An arginine on one of the target's loops stood out at this site, since the starting binder both leaned against it and paired with its charge. The target was a nucleotide modification associated domain-containing protein from Leminorella grimontii, and the binder was a 92-residue miniprotein. Every structure and outcome here came from computation, not measurement.

Target: MSLASYDQPDLQPFSFPAGWYIRSNRFTTLNPEALGPSDWEKPLFLFEDIAQFEFLTNGDRWTIDVGYYPEDSPEGAFGCYLIKNVDWQEPEDEFRSRSQPEAAKKIQLWIDRISGEK

Starting binder: SLEDADSYTVVGLLVPRGLEEAVAERLQERLERLVEEKGILVRLNVVFDEEDEDEFVPIYAEVANPEDAQEVQEVIRSIDIDELREYYSYYQ

Structure prediction before any mutation:
């Protein structure tokens, strides 16, 4: 088993105002749109359960949930969900993209929006 | 200090399960030098869920000033995971 070829991508930097809780964070900088066919034969860290960030404000619990669907698939895309008070059936917002930079930008906008309302 | 920061930037890496403690130890040492030598406000955050069976464990640092995040990420990136895996495989 050769782990010498393990290419460890960075985690995507996110800025969190005080009060955010990271339940899980496996969101890397790896961009499916930049991958060639042979890249899909390697570990890509494109999990269905990539990240969950939580924030409590004014009695509401906000969750940002990120996954890649289908997992490790060339046909997949990031699915990002903004959930209020565990209402997974009616997300407050959702965003789908194969672009890692677009997903990261949307997630940061949600973090800022939820945090910035006084 | 970090407790007084309005926000922080999170940077980090995924570590193969079984190496998380070794990586965290190396990172803690390197980040402490970064604090002492450059005054960078950073702390390591390691959450190990004992019931989690995932092959990869996140390890990350919280950085107060966004301008410092890239330098912290470079320190994190300097950890040679392949070398650590070989070391622990040999001395088991």
């Amino acid at each position: 088993m050769s782990l010498a070829s393990y290419d460890q991508p960075d985690l995507q930097p996110f800025s969190f105002p005080a009060g955010w809780y990271i339940r899980s964070n496996r969101f890397t900088t790896l961009n499916p749109e930049a991958l060639g066919p042979s890249d899909w034969e390697k570990p890509l860290f494109l999990f269905e359960d990539i990240a969950q960030f939580e924030f409590l404000t004014n009695g509401d619990r906000w969750t940002i949930d990120v996954g890649y669907y289908p997992e490790d698939s060339p046909e997949g895309a990031f699915g990002c969900y903004l959930i209020k008070n565990v209402d997974w059936q009616e997300p407050e917002d959702e965003f789908r993209s194969r672009s890692q930079p677009e997903a990261a930008k949307k997630i940061q906008l949600w973090i800022d929006r939820i945090s910035g309302e006084k | 200090s970090l407790e007084d920061a309005d926000s922080y930037t999170v940077v980090g890496l995924l570590v193969p399960r079984g190496l998380e403690e070794a990586v965290a130890e190396r990172l803690q040492e390197r980040l402490e030098r970064l604090v002492e030598e450059k005054g960078i406000l950073v702390r390591l955050n390691v959450v190990f869920d004992e019931e989690d069976e995932d092959e990869f464990v996140p390890i990350y640092a919280e950085v107060a000033n966004p301008e410092d995040a890239q330098e912290v990420q470079e320190v994190i990136r300097s950890i040679d995971i392949d070398e650590l895996r070989e070391y622990y495989s040999y001395y088991q």

That arginine was the target's Arg26. Alongside it, the binder's first strand made backbone hydrogen bonds with the target's Leu11, Phe14 and Phe16.

## Design 1: Leu13 and Phe56

The binder received p.Leu13Ser and p.Phe56Tyr. Leu13, on its first strand, had grazed the target's Gln8 and Leu11, while Phe56, on its third, lay against the target's Tyr6 and Phe45. Predicted affinity rose, making this the working design. Ser13 hydrogen-bonded to the target's Pro9 backbone, and Tyr56 kept only Phe45. The new bond may have helped, though neither mutation was tried alone.

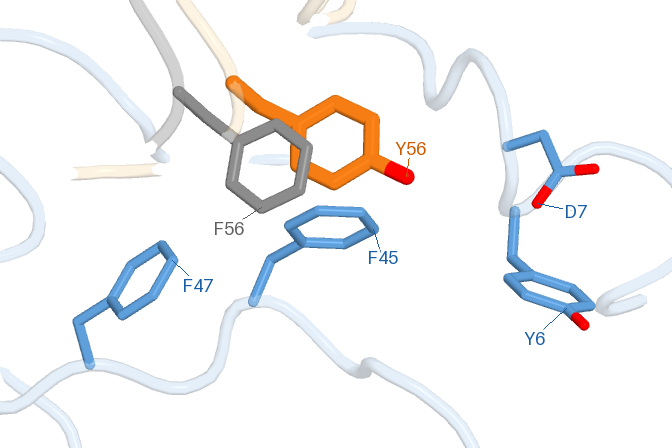
Binder mutation p.Phe56Tyr, with the old side chain gray, the new one orange, and target Tyr6, Phe45 and Phe47 blue. Dashes in these pictures mark polar contacts in a single prediction; only those that persist from model to model count as bonds in the text.

## Design 2: Ser13 and Leu14

Here p.Ser13Leu accompanied p.Leu14Glu. Ser13 had bonded to the target's Pro9, and neighbouring Leu14 nestled among the target's Pro9, Leu11, Arg26, Thr28 and Phe45. Computed binding went down sharply, and the pair was dropped. No reliable complex emerged. Since Leu13 merely restored a starting residue, the likelier cause was a charge forced into a largely nonpolar pocket.

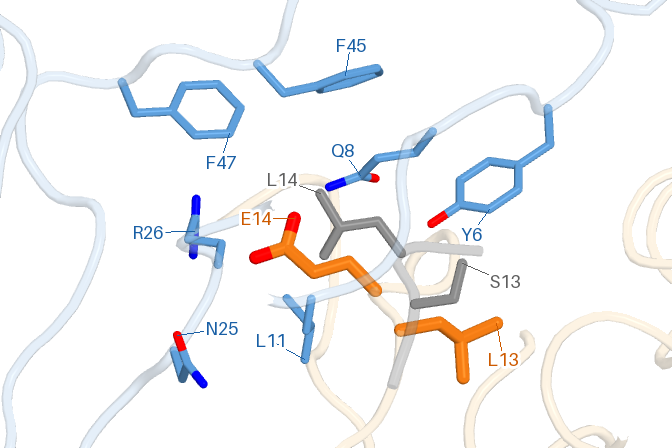
Mutations p.Leu14Glu and p.Ser13Leu near target Leu11, Arg26 and Phe45.

## Design 3: Leu14, Gln73 and Arg77

This design combined p.Leu14Phe in that pocket with p.Gln73Glu and p.Arg77Leu on the second helix. Gln73 had touched the target's Asp10, and Arg77 formed a salt bridge with it. The set was predicted to be severely damaging and was discarded. The binder's placement became uncertain, so crowding in the pocket, charge repulsion and the lost bridge all remained possible causes.

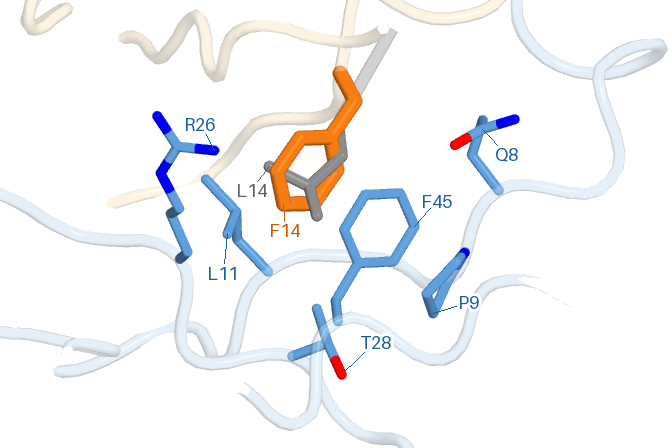
Mutation p.Leu14Phe among target Pro9, Leu11, Arg26 and Phe45.

## Design 4: Asp54 and Ile81

Mutations p.Asp54Ser and p.Ile81Leu replaced a loop residue salt-bridged to the target's Arg26 and a third-helix residue resting on the target's Gln8. They were predicted to be tolerated, without gain, and were not kept. Ser54 hydrogen-bonded to Arg26 and Leu81 still met Gln8, suggesting that this salt bridge was replaceable.

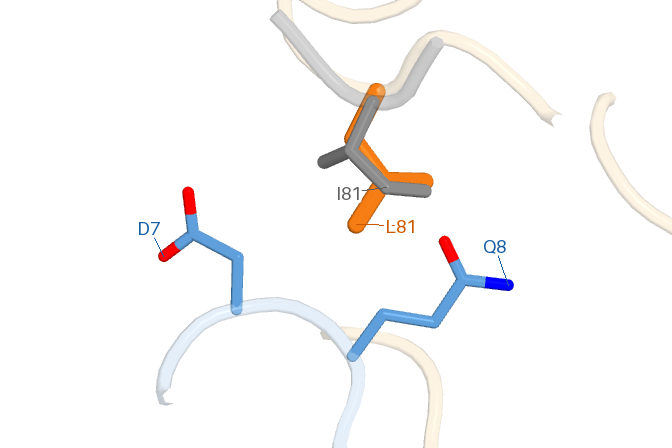
Mutation p.Ile81Leu beside target Asp7 and Gln8.

## Design 5: Gly12

The sole mutation was p.Gly12Val, where the binder's backbone paired with that of the target's Leu11. Predicted affinity fell steeply, so glycine stayed. The complex could not be modelled with confidence. Glycine has no side chain, and the strand probably lay too close to the target to admit one.

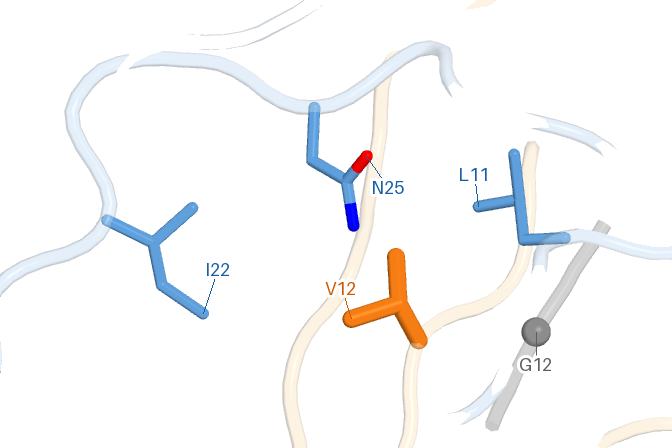
Mutation p.Gly12Val near target Leu11, Ile22 and Asn25.

## Design 6: Tyr8 and Gln70

Next came p.Tyr8Phe and p.Gln70Glu. Tyr8 had a backbone bond to the target's Phe16, whereas Gln70, on the second helix, had no lasting target contact. The variant scored above the working design and replaced it. Phe8 kept the bond and also settled against Phe16, perhaps more easily without the hydroxyl. Glu70 made no consistent contact, although an indirect contribution remained possible.

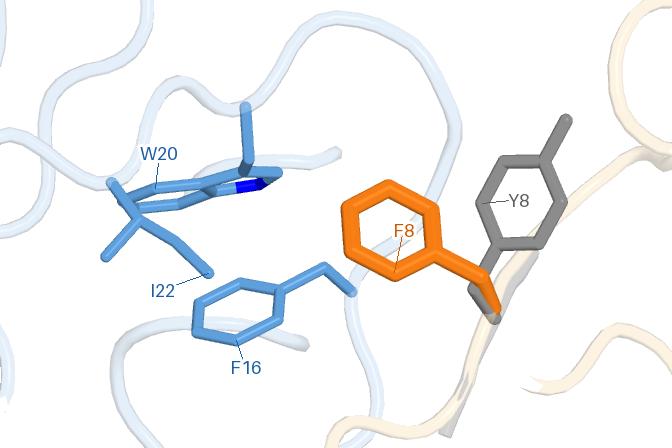
Mutation p.Tyr8Phe with target Phe16, Trp20 and Ile22.

## Design 7: Asp6 and Thr9

The binder took p.Asp6Glu and p.Thr9Trp. Asp6, in a loop, had a backbone bond to the target's Ala18, and Thr9 hydrogen-bonded to the target's Ser15. Computed binding went down, and both were left behind. Glu6 preserved its bond, while Trp9 spread over the target's Pro13, Phe14 and Ser15. The added surface may not have repaid the lost hydrogen bond.

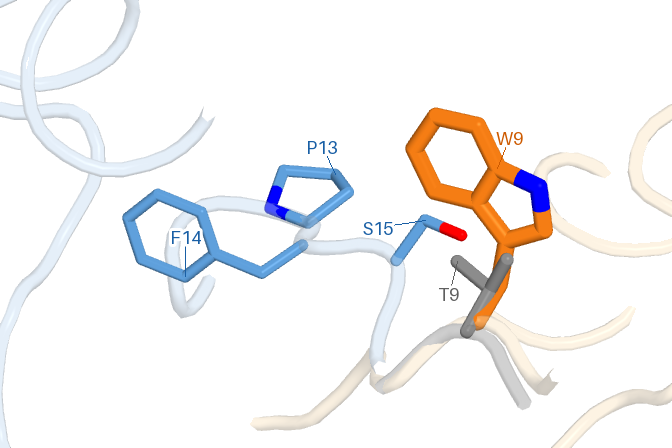
Mutation p.Thr9Trp over target Pro13, Phe14 and Ser15.

## Design 8: Gly12 and Arg77

Mutations p.Gly12Met and p.Arg77Asn altered the glycine paired with the target's Leu11 and the arginine bridging to its Asp10. This design scored far below the working design and was set aside. It gave no trustworthy arrangement. The earlier valine result suggested that methionine alone could have sufficed, though the bridging charge was also gone.

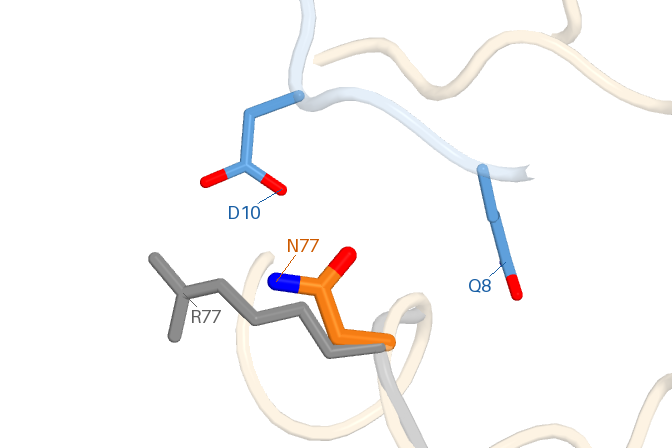
Mutation p.Arg77Asn, laid onto the earlier design's pose, near target Gln8 and Asp10.

## Design 9: Tyr60

On the third strand, p.Tyr60Trp enlarged a ring that lay against the target's Ile22. It was predicted to be advantageous and joined the working design. Trp60 still met Ile22, and its broader ring plausibly covered that nonpolar side chain better. Elsewhere, binder Asp54 moved against the target's Arg26, and binder Val11 left the target's Pro13.

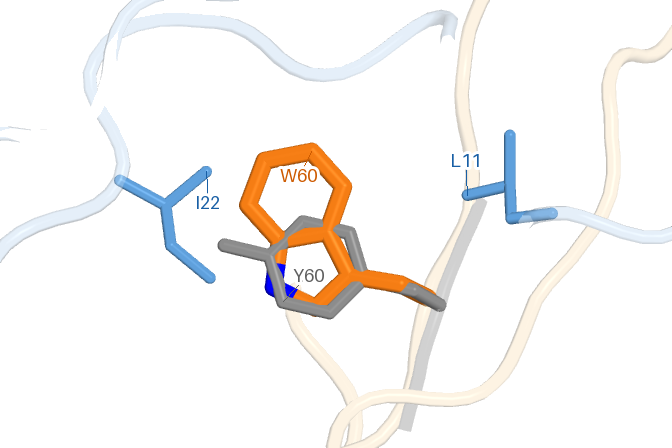
Mutation p.Tyr60Trp beside target Leu11 and Ile22.

## Design 10: Arg77

With p.Arg77Glu, the charge facing the target's Asp10 was reversed. Predicted affinity fell, and arginine was retained. Glu77 remained against Asp10, now placing acid beside acid. Trading attraction for repulsion was the likely cost.

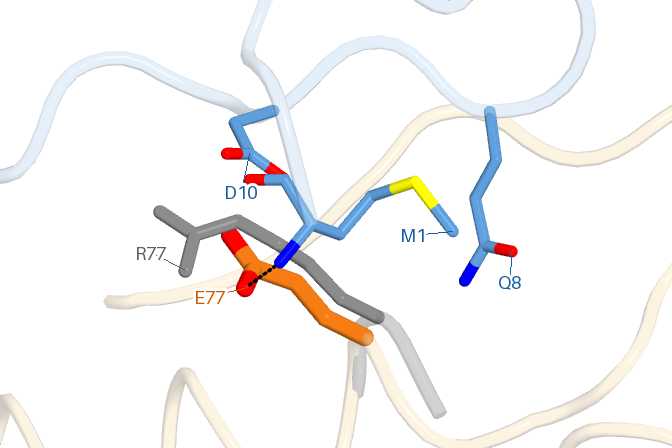
Mutation p.Arg77Glu near target Gln8 and Asp10.

## Design 11: Gly12 and Arg77

Here p.Gly12His and p.Arg77Tyr put rings at the positions that met the target's Leu11 backbone and Asp10 side chain. Computed binding went down drastically, leaving the working design unchanged. No dependable model resulted. Crowding at binder position 12 again offered an explanation, with the missing salt bridge perhaps adding to it.

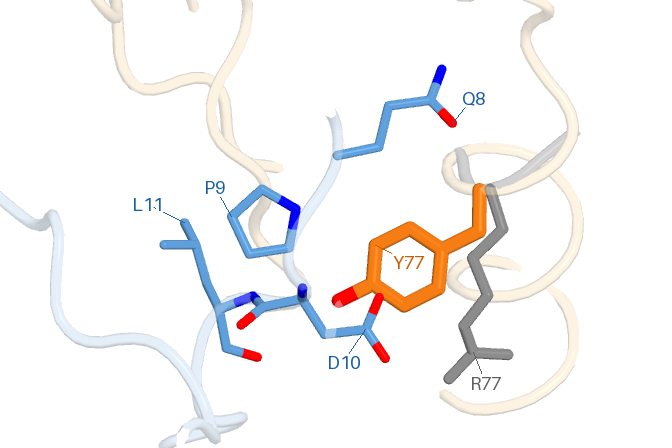
Mutation p.Arg77Tyr, laid onto the earlier design's pose, near target Gln8, Pro9 and Asp10.

## Design 12: Val10, Leu14 and Gln73

This design carried p.Val10Thr, p.Leu14Ser and p.Gln73Asn. Val10 had touched the target's Phe16 and Ile22, Leu14 filled the pocket, and Gln73 now hydrogen-bonded to the target's Asp10. It scored below the working design and was not pursued. Thr10 added a bond to the target's Phe14 backbone but lost Ile22, Ser14 touched only the target's Gln8, and Asn73 scarcely reached Asp10. Any of these losses could have mattered.

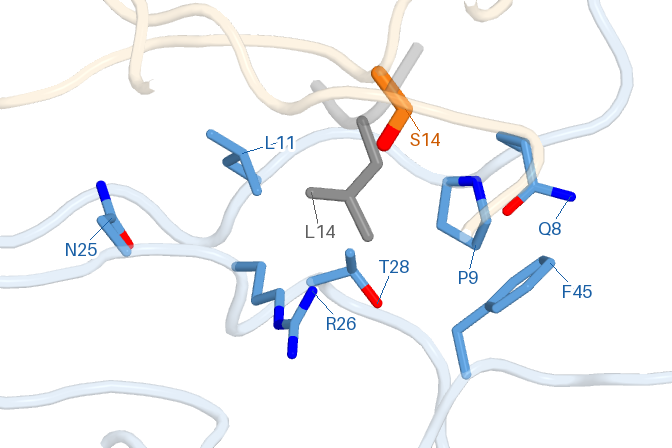
Mutation p.Leu14Ser near target Gln8, Leu11, Arg26 and Phe45.

## Design 13: Phe8, Leu14 and Ile81

Mutations p.Phe8Leu, p.Leu14Glu and p.Ile81Glu changed the residues lying against the target's Phe16, pocket and Gln8, respectively. Predicted affinity fell a long way, and none was kept. Leu8 held only its backbone bond, Glu14 touched only the target's Arg26, and Glu81 hydrogen-bonded to Gln8. Lost nonpolar contact probably outweighed the new bond.

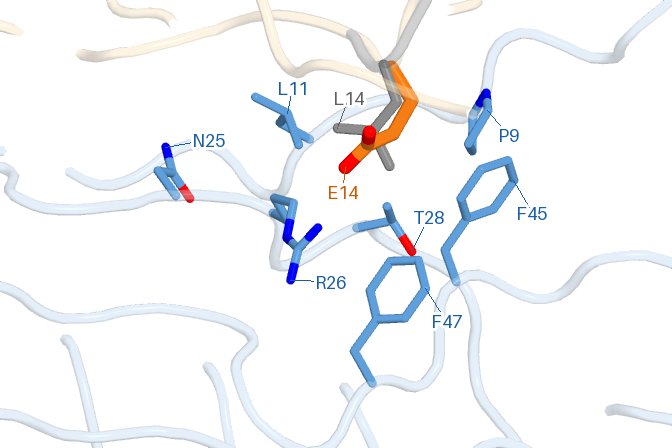
Mutation p.Leu14Glu near target Leu11, Arg26 and Phe45.

## Design 14: Gln73

Alone, p.Gln73Val replaced the amide bonded to the target's Asp10. It was predicted to be damaging, so glutamine remained. Valine only brushed Asp10, as asparagine had, suggesting that this position needed both reach and a hydrogen-bond donor.

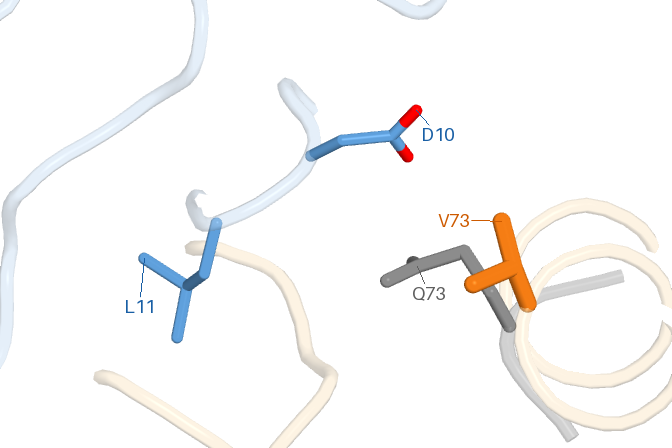
Mutation p.Gln73Val beside target Asp10 and Leu11.

## Design 15: Tyr56 and Ile81

The pair p.Tyr56Ala and p.Ile81Leu changed residues resting on the target's Phe45 and Gln8. Computed binding held about level, and the working design stood. Both contacts survived, and binder Asp52 gained a salt bridge to the target's Arg26. Either the ring contributed little or that bridge offset its loss.

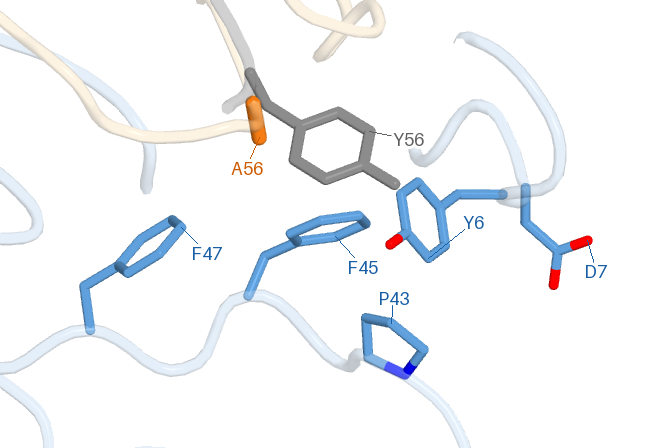
Mutation p.Tyr56Ala near target Tyr6, Pro43, Phe45 and Phe47.

## Design 16: Leu14, Arg77 and Arg85

This design brought together p.Leu14Ile, p.Arg77Lys and p.Arg85Met. Leu14 had filled the pocket, Arg77 bridged to the target's Asp10, and Arg85, on the third helix, skimmed the target's Asp7. Predicted affinity rose, and all were adopted. Ile14 kept the pocket contacts and added a backbone hydrogen bond to the target's Tyr6. Lys77 kept the bridge and bonded to the target's Gln8 backbone, while Met85 lay against Tyr6. Together they may have secured the target's N-terminal loop, but none could be credited separately.

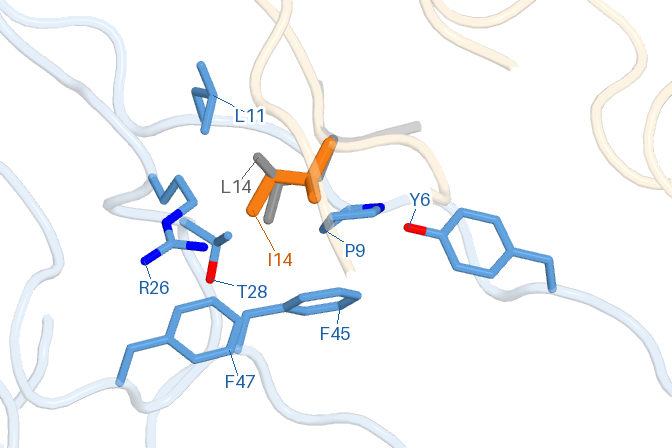
Mutation p.Leu14Ile among target Tyr6, Pro9, Leu11, Arg26 and Phe45.

## The complex and its requirements

Design 16 was the best overall, scoring far above the start with a confidently modelled interface. It carried p.Tyr8Phe, p.Leu13Ser, p.Leu14Ile, p.Phe56Tyr, p.Tyr60Trp, p.Gln70Glu, p.Arg77Lys and p.Arg85Met.

Final binder: SLEDADSFTVVGSIVPRGLEEAVAERLQERLERLVEEKGILVRLNVVFDEEDEDEYVPIWAEVANPEDAEEVQEVIKSIDIDELMEYYSYYQ

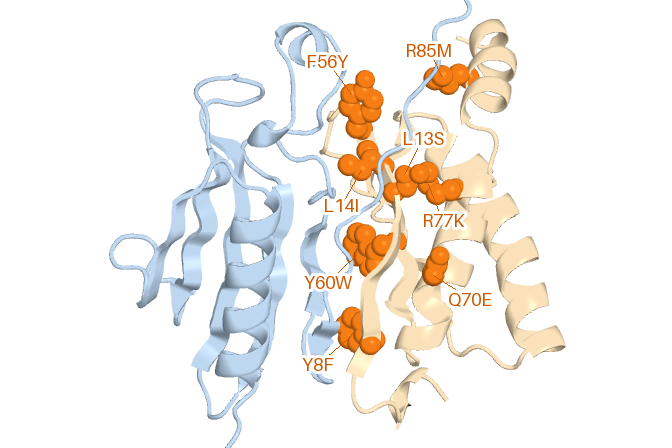
The final complex, with the target pale blue, the binder pale orange, and side chains differing from the start as orange spheres.

The predictions favored a binder strand paired with the target's backbone, with glycine at position 12 and leucine or isoleucine at 14 for the pocket by the target's Leu11, Arg26 and Phe45. They also favored binder Phe8, Val10 and Trp60 over the target's Phe16 and Ile22, and Gln73 plus a positive residue at 77 facing the target's Asp10. Binder Ser13 and Met85 suited the target's N-terminal loop, though the evidence came only from combinations, while binder positions 54, 56 and 81 appeared more forgiving.

The predictions argued against a side chain at binder position 12, an acid at 77 and a short side chain at 73. Less directly, they disfavored tryptophan at 9 and polar, charged or aromatic residues at 14.